Side-chain replacements in a minibinder for a LuxR family regulator

Our target was a LuxR family transcriptional regulator from Pseudonocardiaceae. The site lay across several of its strands, where nonpolar side chains formed a patch bordered by arginines, polar loops and a stretch of helix.

Here is the target sequence: MTATEHYTVVSLGALAAELLEQARTQHARRTARTVVSSTSMRATVIALAEGAQLAEHDAPAAATVHVLTGRVRLHTEDREWMLEGGELVQVPPQRHGLDALTDATVLLTVALR

And here is the 87-residue helical minibinder we started from: NPLSKKEIKLLEKLIREQLPGELDEKQFQIVKEIFKKAIENHLSDKEIEKKLKAKAKELSHLLRKKGIYQIIIAIDEIATKIRQANQ

A model of the two together, with the target as the first chain:
Amino acid sequence: MTATEHYTVVSLGALAAELLEQARTQHARRTARTVVSSTSMRATVIALAEGAQLAEHDAPAAATVHVLTGRVRLHTEDREWMLEGGELVQVPPQRHGLDALTDATVLLTVALR
Amino acid sequence: NPLSKKEIKLLEKLIREQLPGELDEKQFQIVKEIFKKAIENHLSDKEIEKKLKAKAKELSHLLRKKGIYQIIIAIDEIATKIRQANQ
Repeated sequence: MTATEHYTVVSLGALAAELLEQARTQHARRTARTVVSSTSMRATVIALAEGAQLAEHDAPAAATVHVLTGRVRLHTEDREWMLEGGELVQVPPQRHGLDALTDATVLLTVALR
Repeated sequence: NPLSKKEIKLLEKLIREQLPGELDEKQFQIVKEIFKKAIENHLSDKEIEKKLKAKAKELSHLLRKKGIYQIIIAIDEIATKIRQANQ
């Protein structure tokens, strides 16, 4: 789908900081930038100001959440995972949500089918 | 809160960039209207999910491939770019 002519290096630290600043000033207190987009996968940096959330959604295709900075809470109806910078978890198959416990940035990687 | 004609043109461009080759013209108009309302009215994640599911038959390929989660994230990214373009 995306014609990838170059393999571009992305500075996740620099991008995460930029996006977090943007998140603090917009209505949803959240912003995102897709950094990898191909037929097989997508990777998106998501910045959430403290208290912001991605509300519960139906489970997507296979995905991981990797926390770049800050602390987040990933949760389903029955379970939660508390994640800090450097930590990664596979997104659960149930409806789930993500809450920013501090200003936080994450890398969401999704397998596409 | 309605998007201007200039902002709607930018919205169309950004949808094509975010969802390249994914939508025929009818599907594009459906997606555009949902994104437009989401941005104009600051729709919540759940309200966006509801609108997308109401069009599930028309958008089945998109929803299967991307999932509602990725579409909500695309709306966030587009809204930010439209807001910044007005600066």

Nothing here was measured in an experiment; structures and binding effects alike were computational predictions. Each variant was made from, and compared with, the best design up to that point, which I will call the parent sequence.

Variant 1. We began with isoleucine in place of His42, a binder loop residue that rested against the target's His27. The prediction was that this replacement should make binding much weaker. The variant could not be placed reliably on the target, so there were no new contacts to read. Perhaps a branched, nonpolar side chain suited this loop poorly.

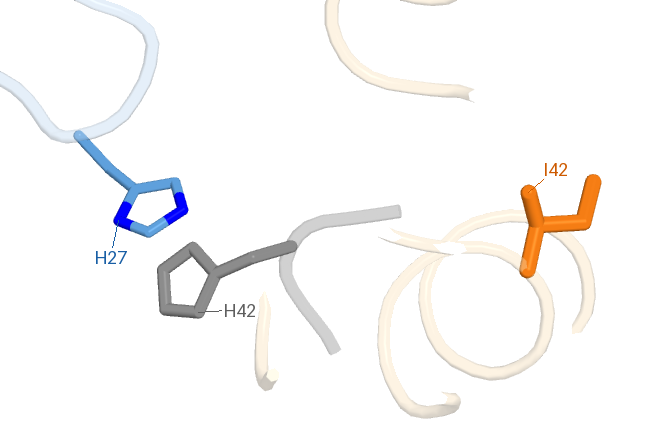
Isoleucine (orange) in place of binder His42 (gray), overlaid on the parent's pose beside target His27 (blue). Throughout, dashed lines are the polar contacts of just the one model drawn; some don't hold up in repeat predictions, and the text doesn't count them.

Variant 2. Next came leucine in place of Asp45 and threonine in place of Arg83. Asp45, on the binder's third helix, formed a salt bridge with target Arg30, hydrogen-bonded to the backbone of Ala55 and touched His57. Arg83, on its fourth helix, hydrogen-bonded to target Thr25. This variant's modelled binding was far weaker than the parent's, and no trustworthy arrangement emerged. Leucine could supply neither of the aspartate's polar bonds, a plausible cause, though either replacement might have contributed.

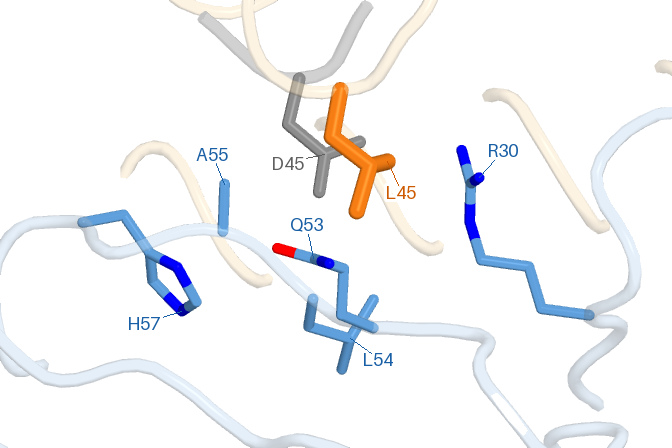
Leucine in place of binder Asp45, with target Arg30, Ala55 and His57.

Variant 3. Here we had isoleucine in place of Asp45, the partner of target Arg30, and threonine in place of Tyr69, which lay against target Leu54, His57 and Leu108. In silico, affinity declined steeply. The complex was too uncertain to inspect, but the pair presumably gave up both a charge pairing and some nonpolar coverage.

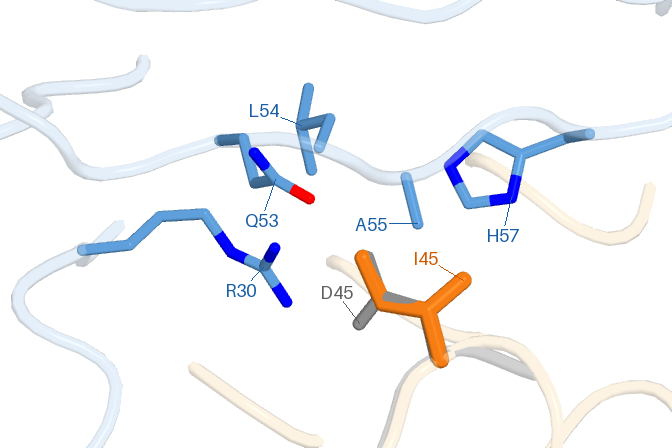
Isoleucine in place of binder Asp45, overlaid on the parent's pose with target Arg30, Ala55 and His57.

Variant 4. This one carried leucine in place of Glu49 and methionine in place of Arg83. The glutamate had paired with target Arg95 while sitting near the like-charged Asp58, and the arginine had bonded to target Thr25. Adding both was predicted to weaken binding. With no dependable structure, I can only suggest that nonpolar side chains were a poor match for these polar margins.

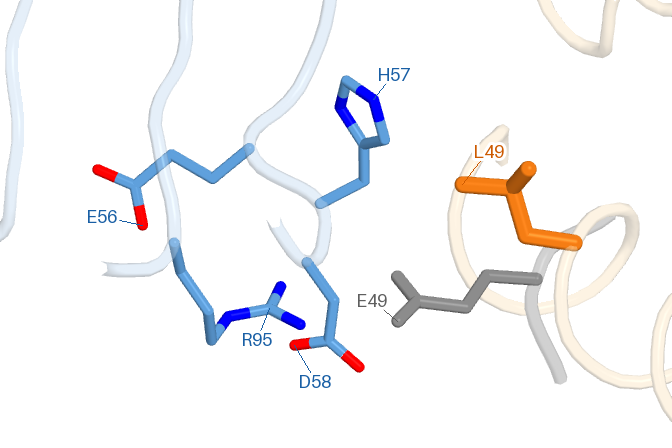
Leucine in place of binder Glu49, with target Asp58 and Arg95.

Variant 5. Then came asparagine in place of Asp45, on its own, facing target Arg30 and Ala55. Computed binding was far weaker than that of the parent sequence, and the binder found no convincing position. Asparagine is nearly the same size and shape as aspartate but is neutral, so the negative charge next to the target's arginine was probably what mattered.

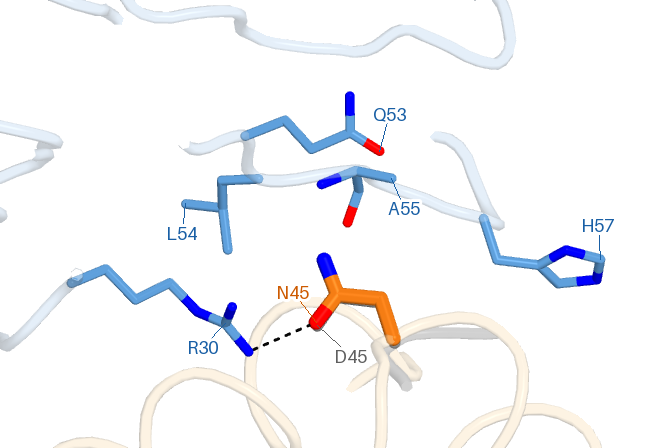
Asparagine in place of binder Asp45, with target Arg30, Ala55 and His57.

Variant 6. Glycine in place of His42 was paired with glutamine in place of Arg83, changing the residues that met target His27 and Thr25, respectively. Predicted affinity declined relative to the parent, and the new contacts could not be assigned. Glycine may have loosened the loop as well as removing its side-chain contact, but the two effects were not separated.

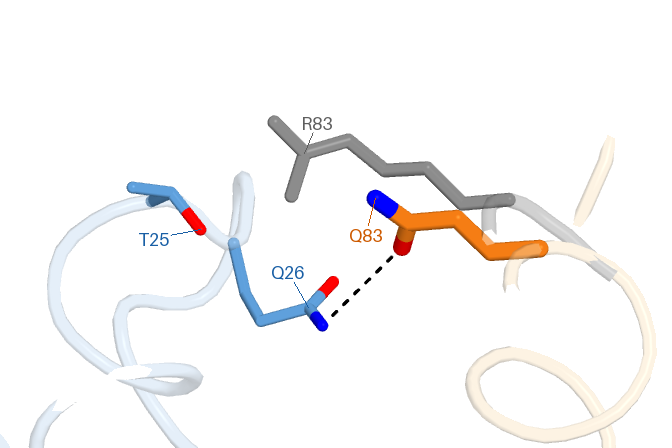
Glutamine in place of binder Arg83, with target Thr25 and Gln26.

Variant 7. Now consider arginine in place of Gln18 and tyrosine in place of Ile73. The glutamine, on the binder's first helix, only grazed target Thr34 and Arg42, while the isoleucine sat on target Ile46. Together, the replacements were expected to make binding much weaker. No clear binding geometry resulted. Tyrosine may have been too bulky against the strands, and the new arginine may have repelled target Arg42.

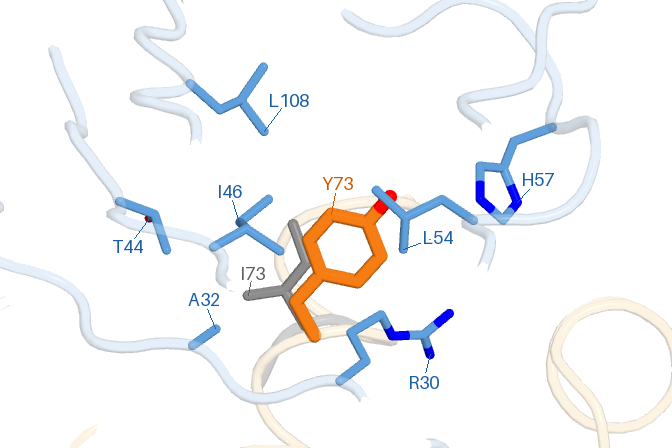
Tyrosine in place of binder Ile73, overlaid on the parent's pose with target Ala32, Thr44, Ile46 and Leu54.

Variant 8. Two neighbours on the fourth helix changed, with phenylalanine in place of Tyr69 and leucine in place of Gln70. The tyrosine had covered target Leu54, His57 and Leu108, and the glutamine had leaned on target Arg42 and Val110. Modelled binding was far stronger, and this variant became the parent sequence. Both positions kept their partners, the phenylalanine added target Pro60, and binder Ile73 reached target Leu54. A better nonpolar match seemed likely, although this comparison alone could not divide the credit.

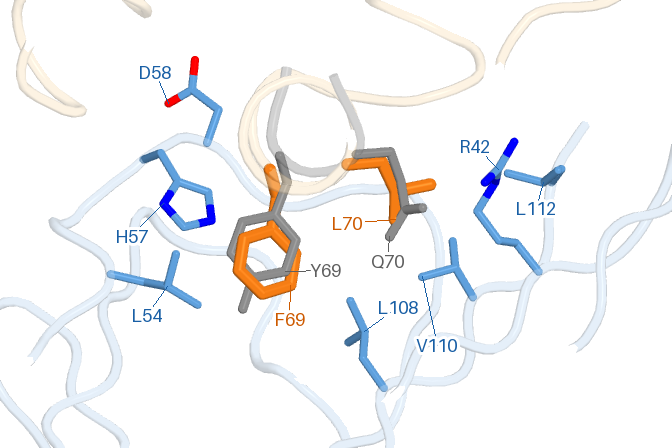
Phenylalanine and leucine in place of binder Tyr69 and Gln70, with target Arg42, Leu54, His57, Leu108 and Val110.

Variant 9. That parent received glutamine in place of Glu49, near target Asp58, and lysine in place of Leu70, which touched target Arg42 and Val110. In silico, affinity fell sharply, leaving no reliable picture of the complex. A positive charge between a valine and an arginine was a likely liability, though losing the glutamate could also have mattered.

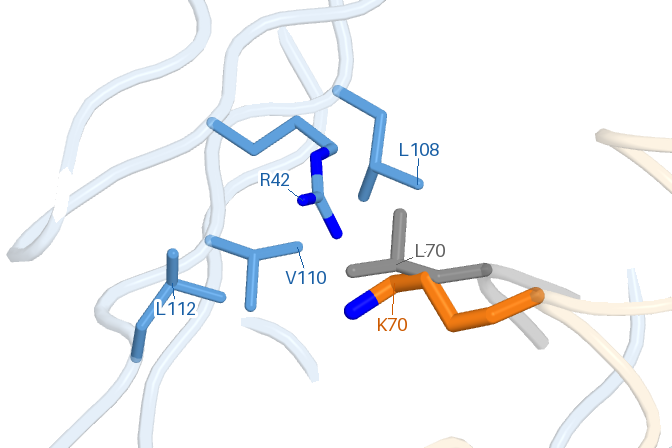
Lysine in place of binder Leu70, with target Arg42 and Val110.

Variant 10. Tyrosine went back in place of Phe69, whose ring contacted target Leu54, His57, Pro60 and Leu108. Restoring the hydroxyl was predicted to leave binding about the same, so the parent kept phenylalanine. The tyrosine held those contacts and added target His96. Notice that this variant differed from the start only by binder Leu70, which pointed to that leucine as the source of the earlier gain.

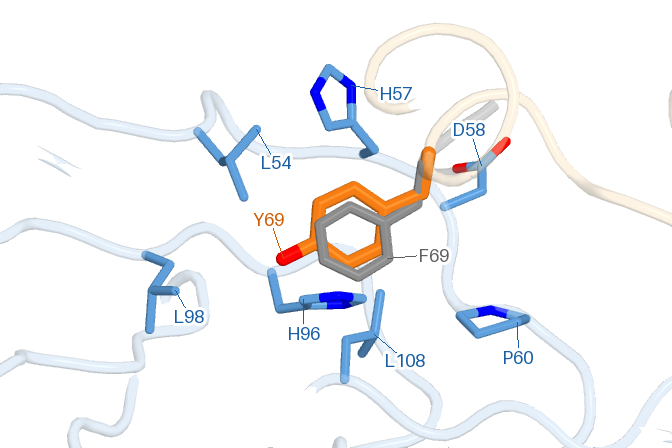
Tyrosine in place of binder Phe69, with target Leu54, His57, Pro60, His96 and Leu108.

Variant 11. On the first helix we had methionine in place of Leu11, which made no consistent target contact, and leucine in place of Gln18, which now hydrogen-bonded to target Arg42 through both backbone and side chain. Computed binding was on par with the parent's, and neither replacement was kept. The methionine found no lasting partner, and the new leucine retained the backbone bond, suggesting that the side-chain bond was dispensable.

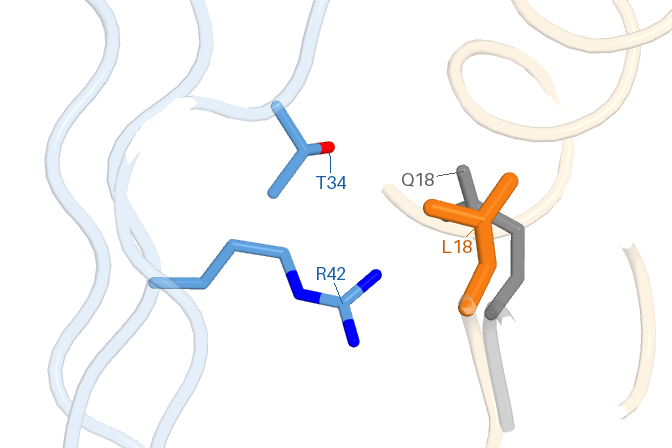
Leucine in place of binder Gln18, with target Thr34 and Arg42.

Variant 12. Next was leucine in place of Ile73, which lay on target Thr44, Ile46 and Leu54. In silico, affinity improved, and the replacement joined the parent sequence. The leucine traded target Thr44 for Ala32 while keeping the other partners, and binder Arg83 settled against target Thr25. Because leucine and isoleucine are isomers, the gain probably came from shape, or from leucine's greater ease in a helix.

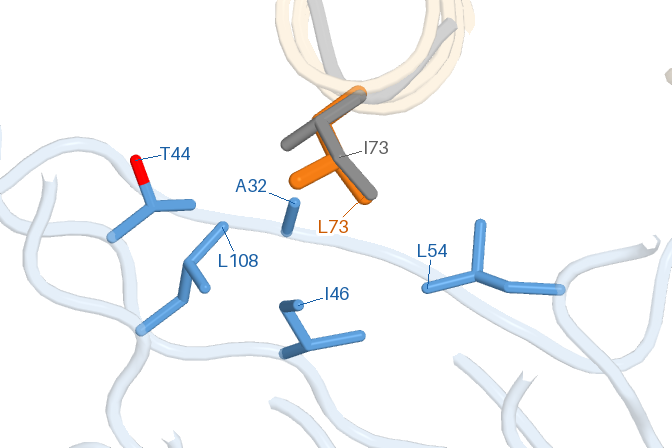
Leucine in place of binder Ile73, with target Ala32, Thr44, Ile46 and Leu54.

Variant 13. Aspartate in place of Gln18 came with leucine in place of His42, at the contacts with target Arg42 and His27, respectively. Adding these was expected to make binding far weaker. The aspartate did form a salt bridge with target Arg42, but the leucine lost hold of target His27, and binder Leu73 parted from target Ala32. As with isoleucine earlier, a nonpolar residue in the loop may have been the trouble. A new salt bridge was no guarantee of a better design.

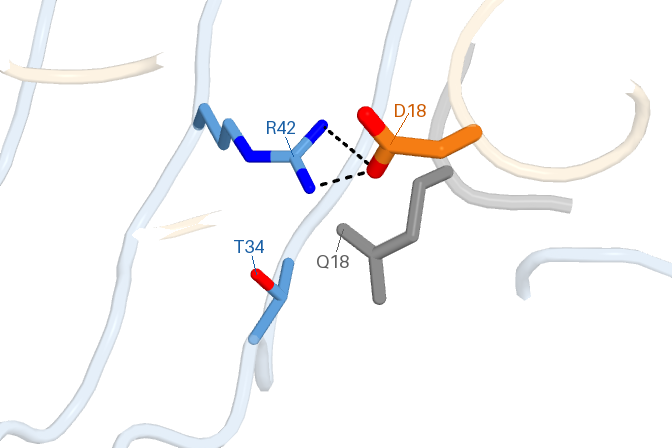
Aspartate in place of binder Gln18, with target Thr34 and Arg42.

Variant 14. Here were leucine in place of Asp76 and lysine in place of Arg83. The aspartate had formed a salt bridge with target Arg30 and touched Thr31, while the arginine had hydrogen-bonded to target Thr25 and Gln26. Modelled binding roughly matched that of the parent, which stayed unchanged. The leucine rested on target Arg30 and Thr31, and the lysine on target Gln26. Those polar bonds apparently contributed little, or the new packing made up for them.

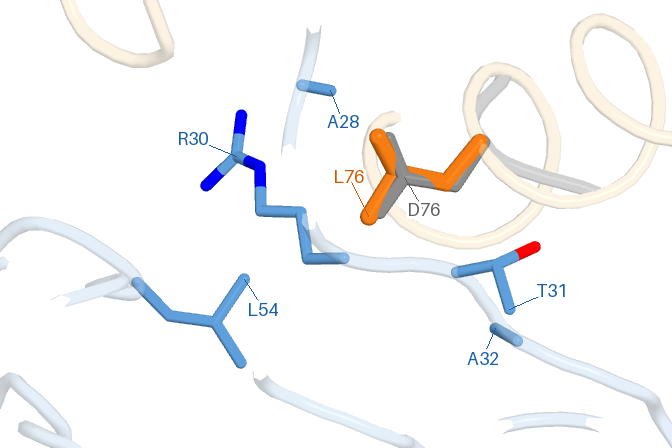
Leucine in place of binder Asp76, with target Arg30 and Thr31.

Variant 15. We then had glutamine in place of Lys65, which touched target Leu112, and tyrosine in place of Glu77, which lay along target Ala32 and Arg33 and hydrogen-bonded to Thr34. Predicted affinity dropped a long way. The tyrosine made no stable contact, the glutamine only brushed the target, and the binder shifted, losing the contacts of its Gln18 and His42. The glutamate may have held the helix in register, although it was never changed alone.

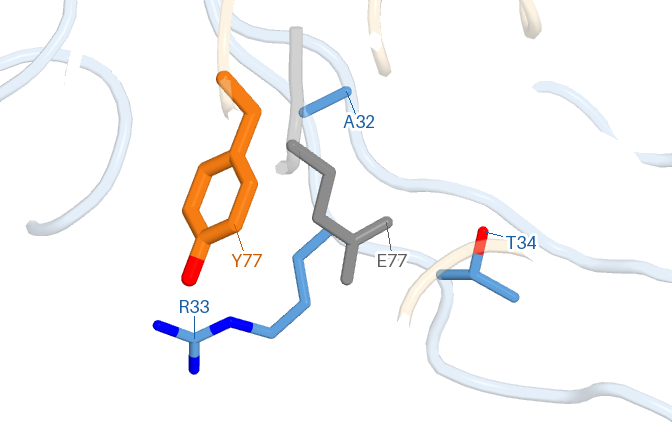
Tyrosine in place of binder Glu77, with target Ala32, Arg33 and Thr34.

Variant 16. Back in the binder's loop, asparagine went in place of His42, the neighbour of target His27. This was predicted to make little difference to binding, and the parent kept histidine. Asparagine preserved the contact, though binder Thr80 and Arg83 lost hydrogen bonds elsewhere. Set beside the isoleucine, glycine and leucine variants, it suggested that a polar side chain served here, with no need for a ring.

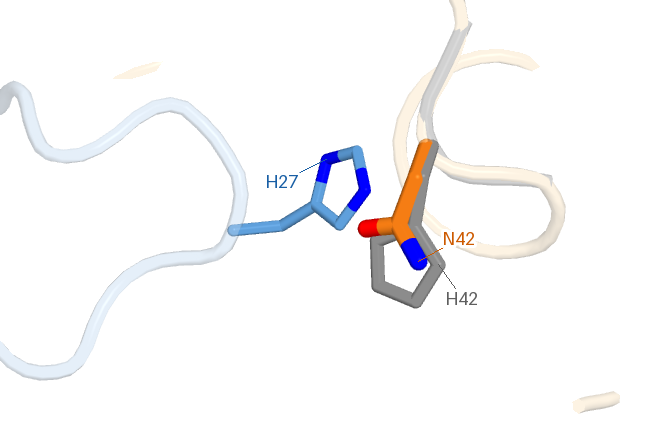
Asparagine in place of binder His42, with target His27.

Variant 17. Glutamate went in place of both Asp45, which engaged target Arg30 and Ala55, and Lys65, which lay against target Leu112. This variant's computed binding was weaker than the parent's. Binder Glu45 kept the aspartate's bonds and added one to target His57, while binder Glu65 only skimmed the surface and binder Leu70 left target Arg42. The longer acid may have nudged the interface, but the contacts did not clearly explain the loss.

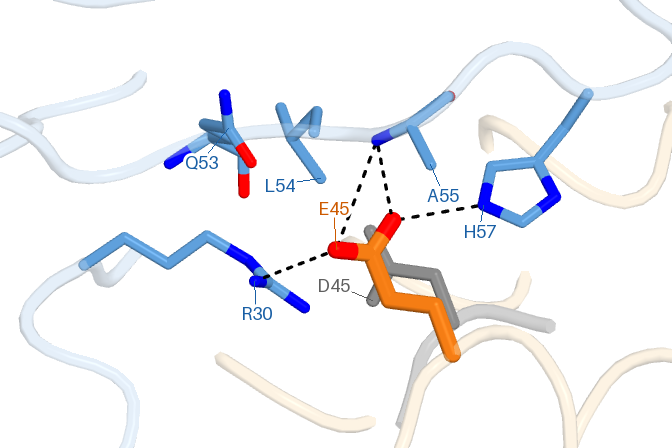
Glutamate in place of binder Asp45, with target Arg30, Leu54, Ala55 and His57.

Variant 18. This variant had leucine in place of Phe69 and glutamine in place of Arg83. In the parent, the ring touched target His57, Pro60, His96 and Leu108, and the arginine bonded to target Thr25 and Gln26. In silico, affinity improved greatly, and both replacements were kept. The leucine sat on target Leu54, His57 and Leu108, the glutamine still bonded to target Thr25 and Gln26, and binder Leu73 gained target Thr44. A smaller side chain at binder position 69 may have let the helix seat better, but neither replacement was tested alone.

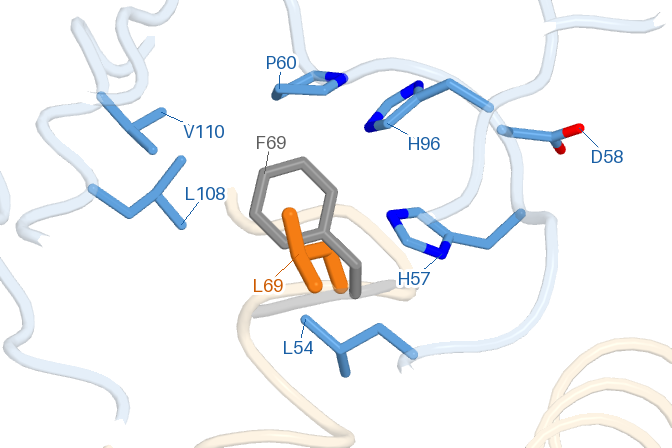
Leucine in place of binder Phe69, with target Leu54, His57, Pro60, His96 and Leu108.

That last variant was the best overall, with a confidently modelled interface and predicted binding far stronger than at the start. It carried leucines in place of Tyr69, Gln70 and Ile73, and glutamine in place of Arg83.

Here is its sequence: NPLSKKEIKLLEKLIREQLPGELDEKQFQIVKEIFKKAIENHLSDKEIEKKLKAKAKELSHLLRKKGILLIILAIDEIATKIQQANQ

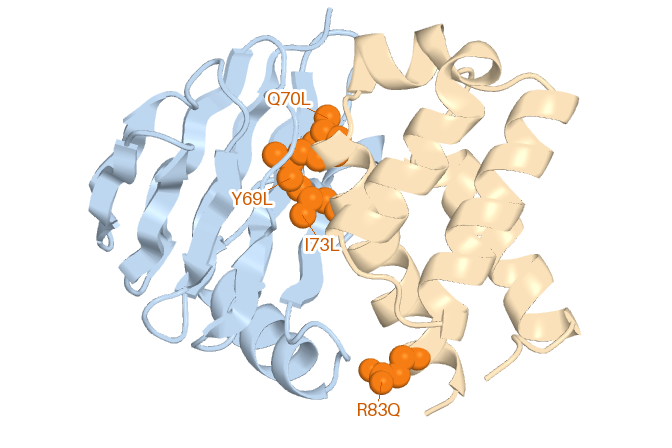
The whole final complex, with the target pale blue, the binder pale orange and the side chains that differ from the start as orange spheres.

So what did this target want from a binder? At the centre, the predictions favored medium-sized nonpolar side chains on the fourth helix: Leu69 against target Leu54, His57 and Leu108, Leu70 against target Arg42 and Val110, and Leu73 against target Ala32, Thr44 and Ile46. The case was cleanest at binder positions 70 and 73.

Around that core, they favored aspartate at binder position 45, facing target Arg30 and the Ala55 backbone, and histidine or asparagine at position 42, beside target His27. On the less direct evidence of paired replacements, they also favored glutamate at binder position 77, bonded to target Thr34, glutamate at 49, near target Arg95, and glutamine at 83, by target Thr25 and Gln26. Binder positions 11 and 76 appeared more forgiving.

The predictions argued most clearly against removing the charge at binder position 45 or putting a branched nonpolar residue at 42. Lysine at 70 and tyrosine at 73 or 77 also looked worth avoiding, though each appeared only alongside another replacement.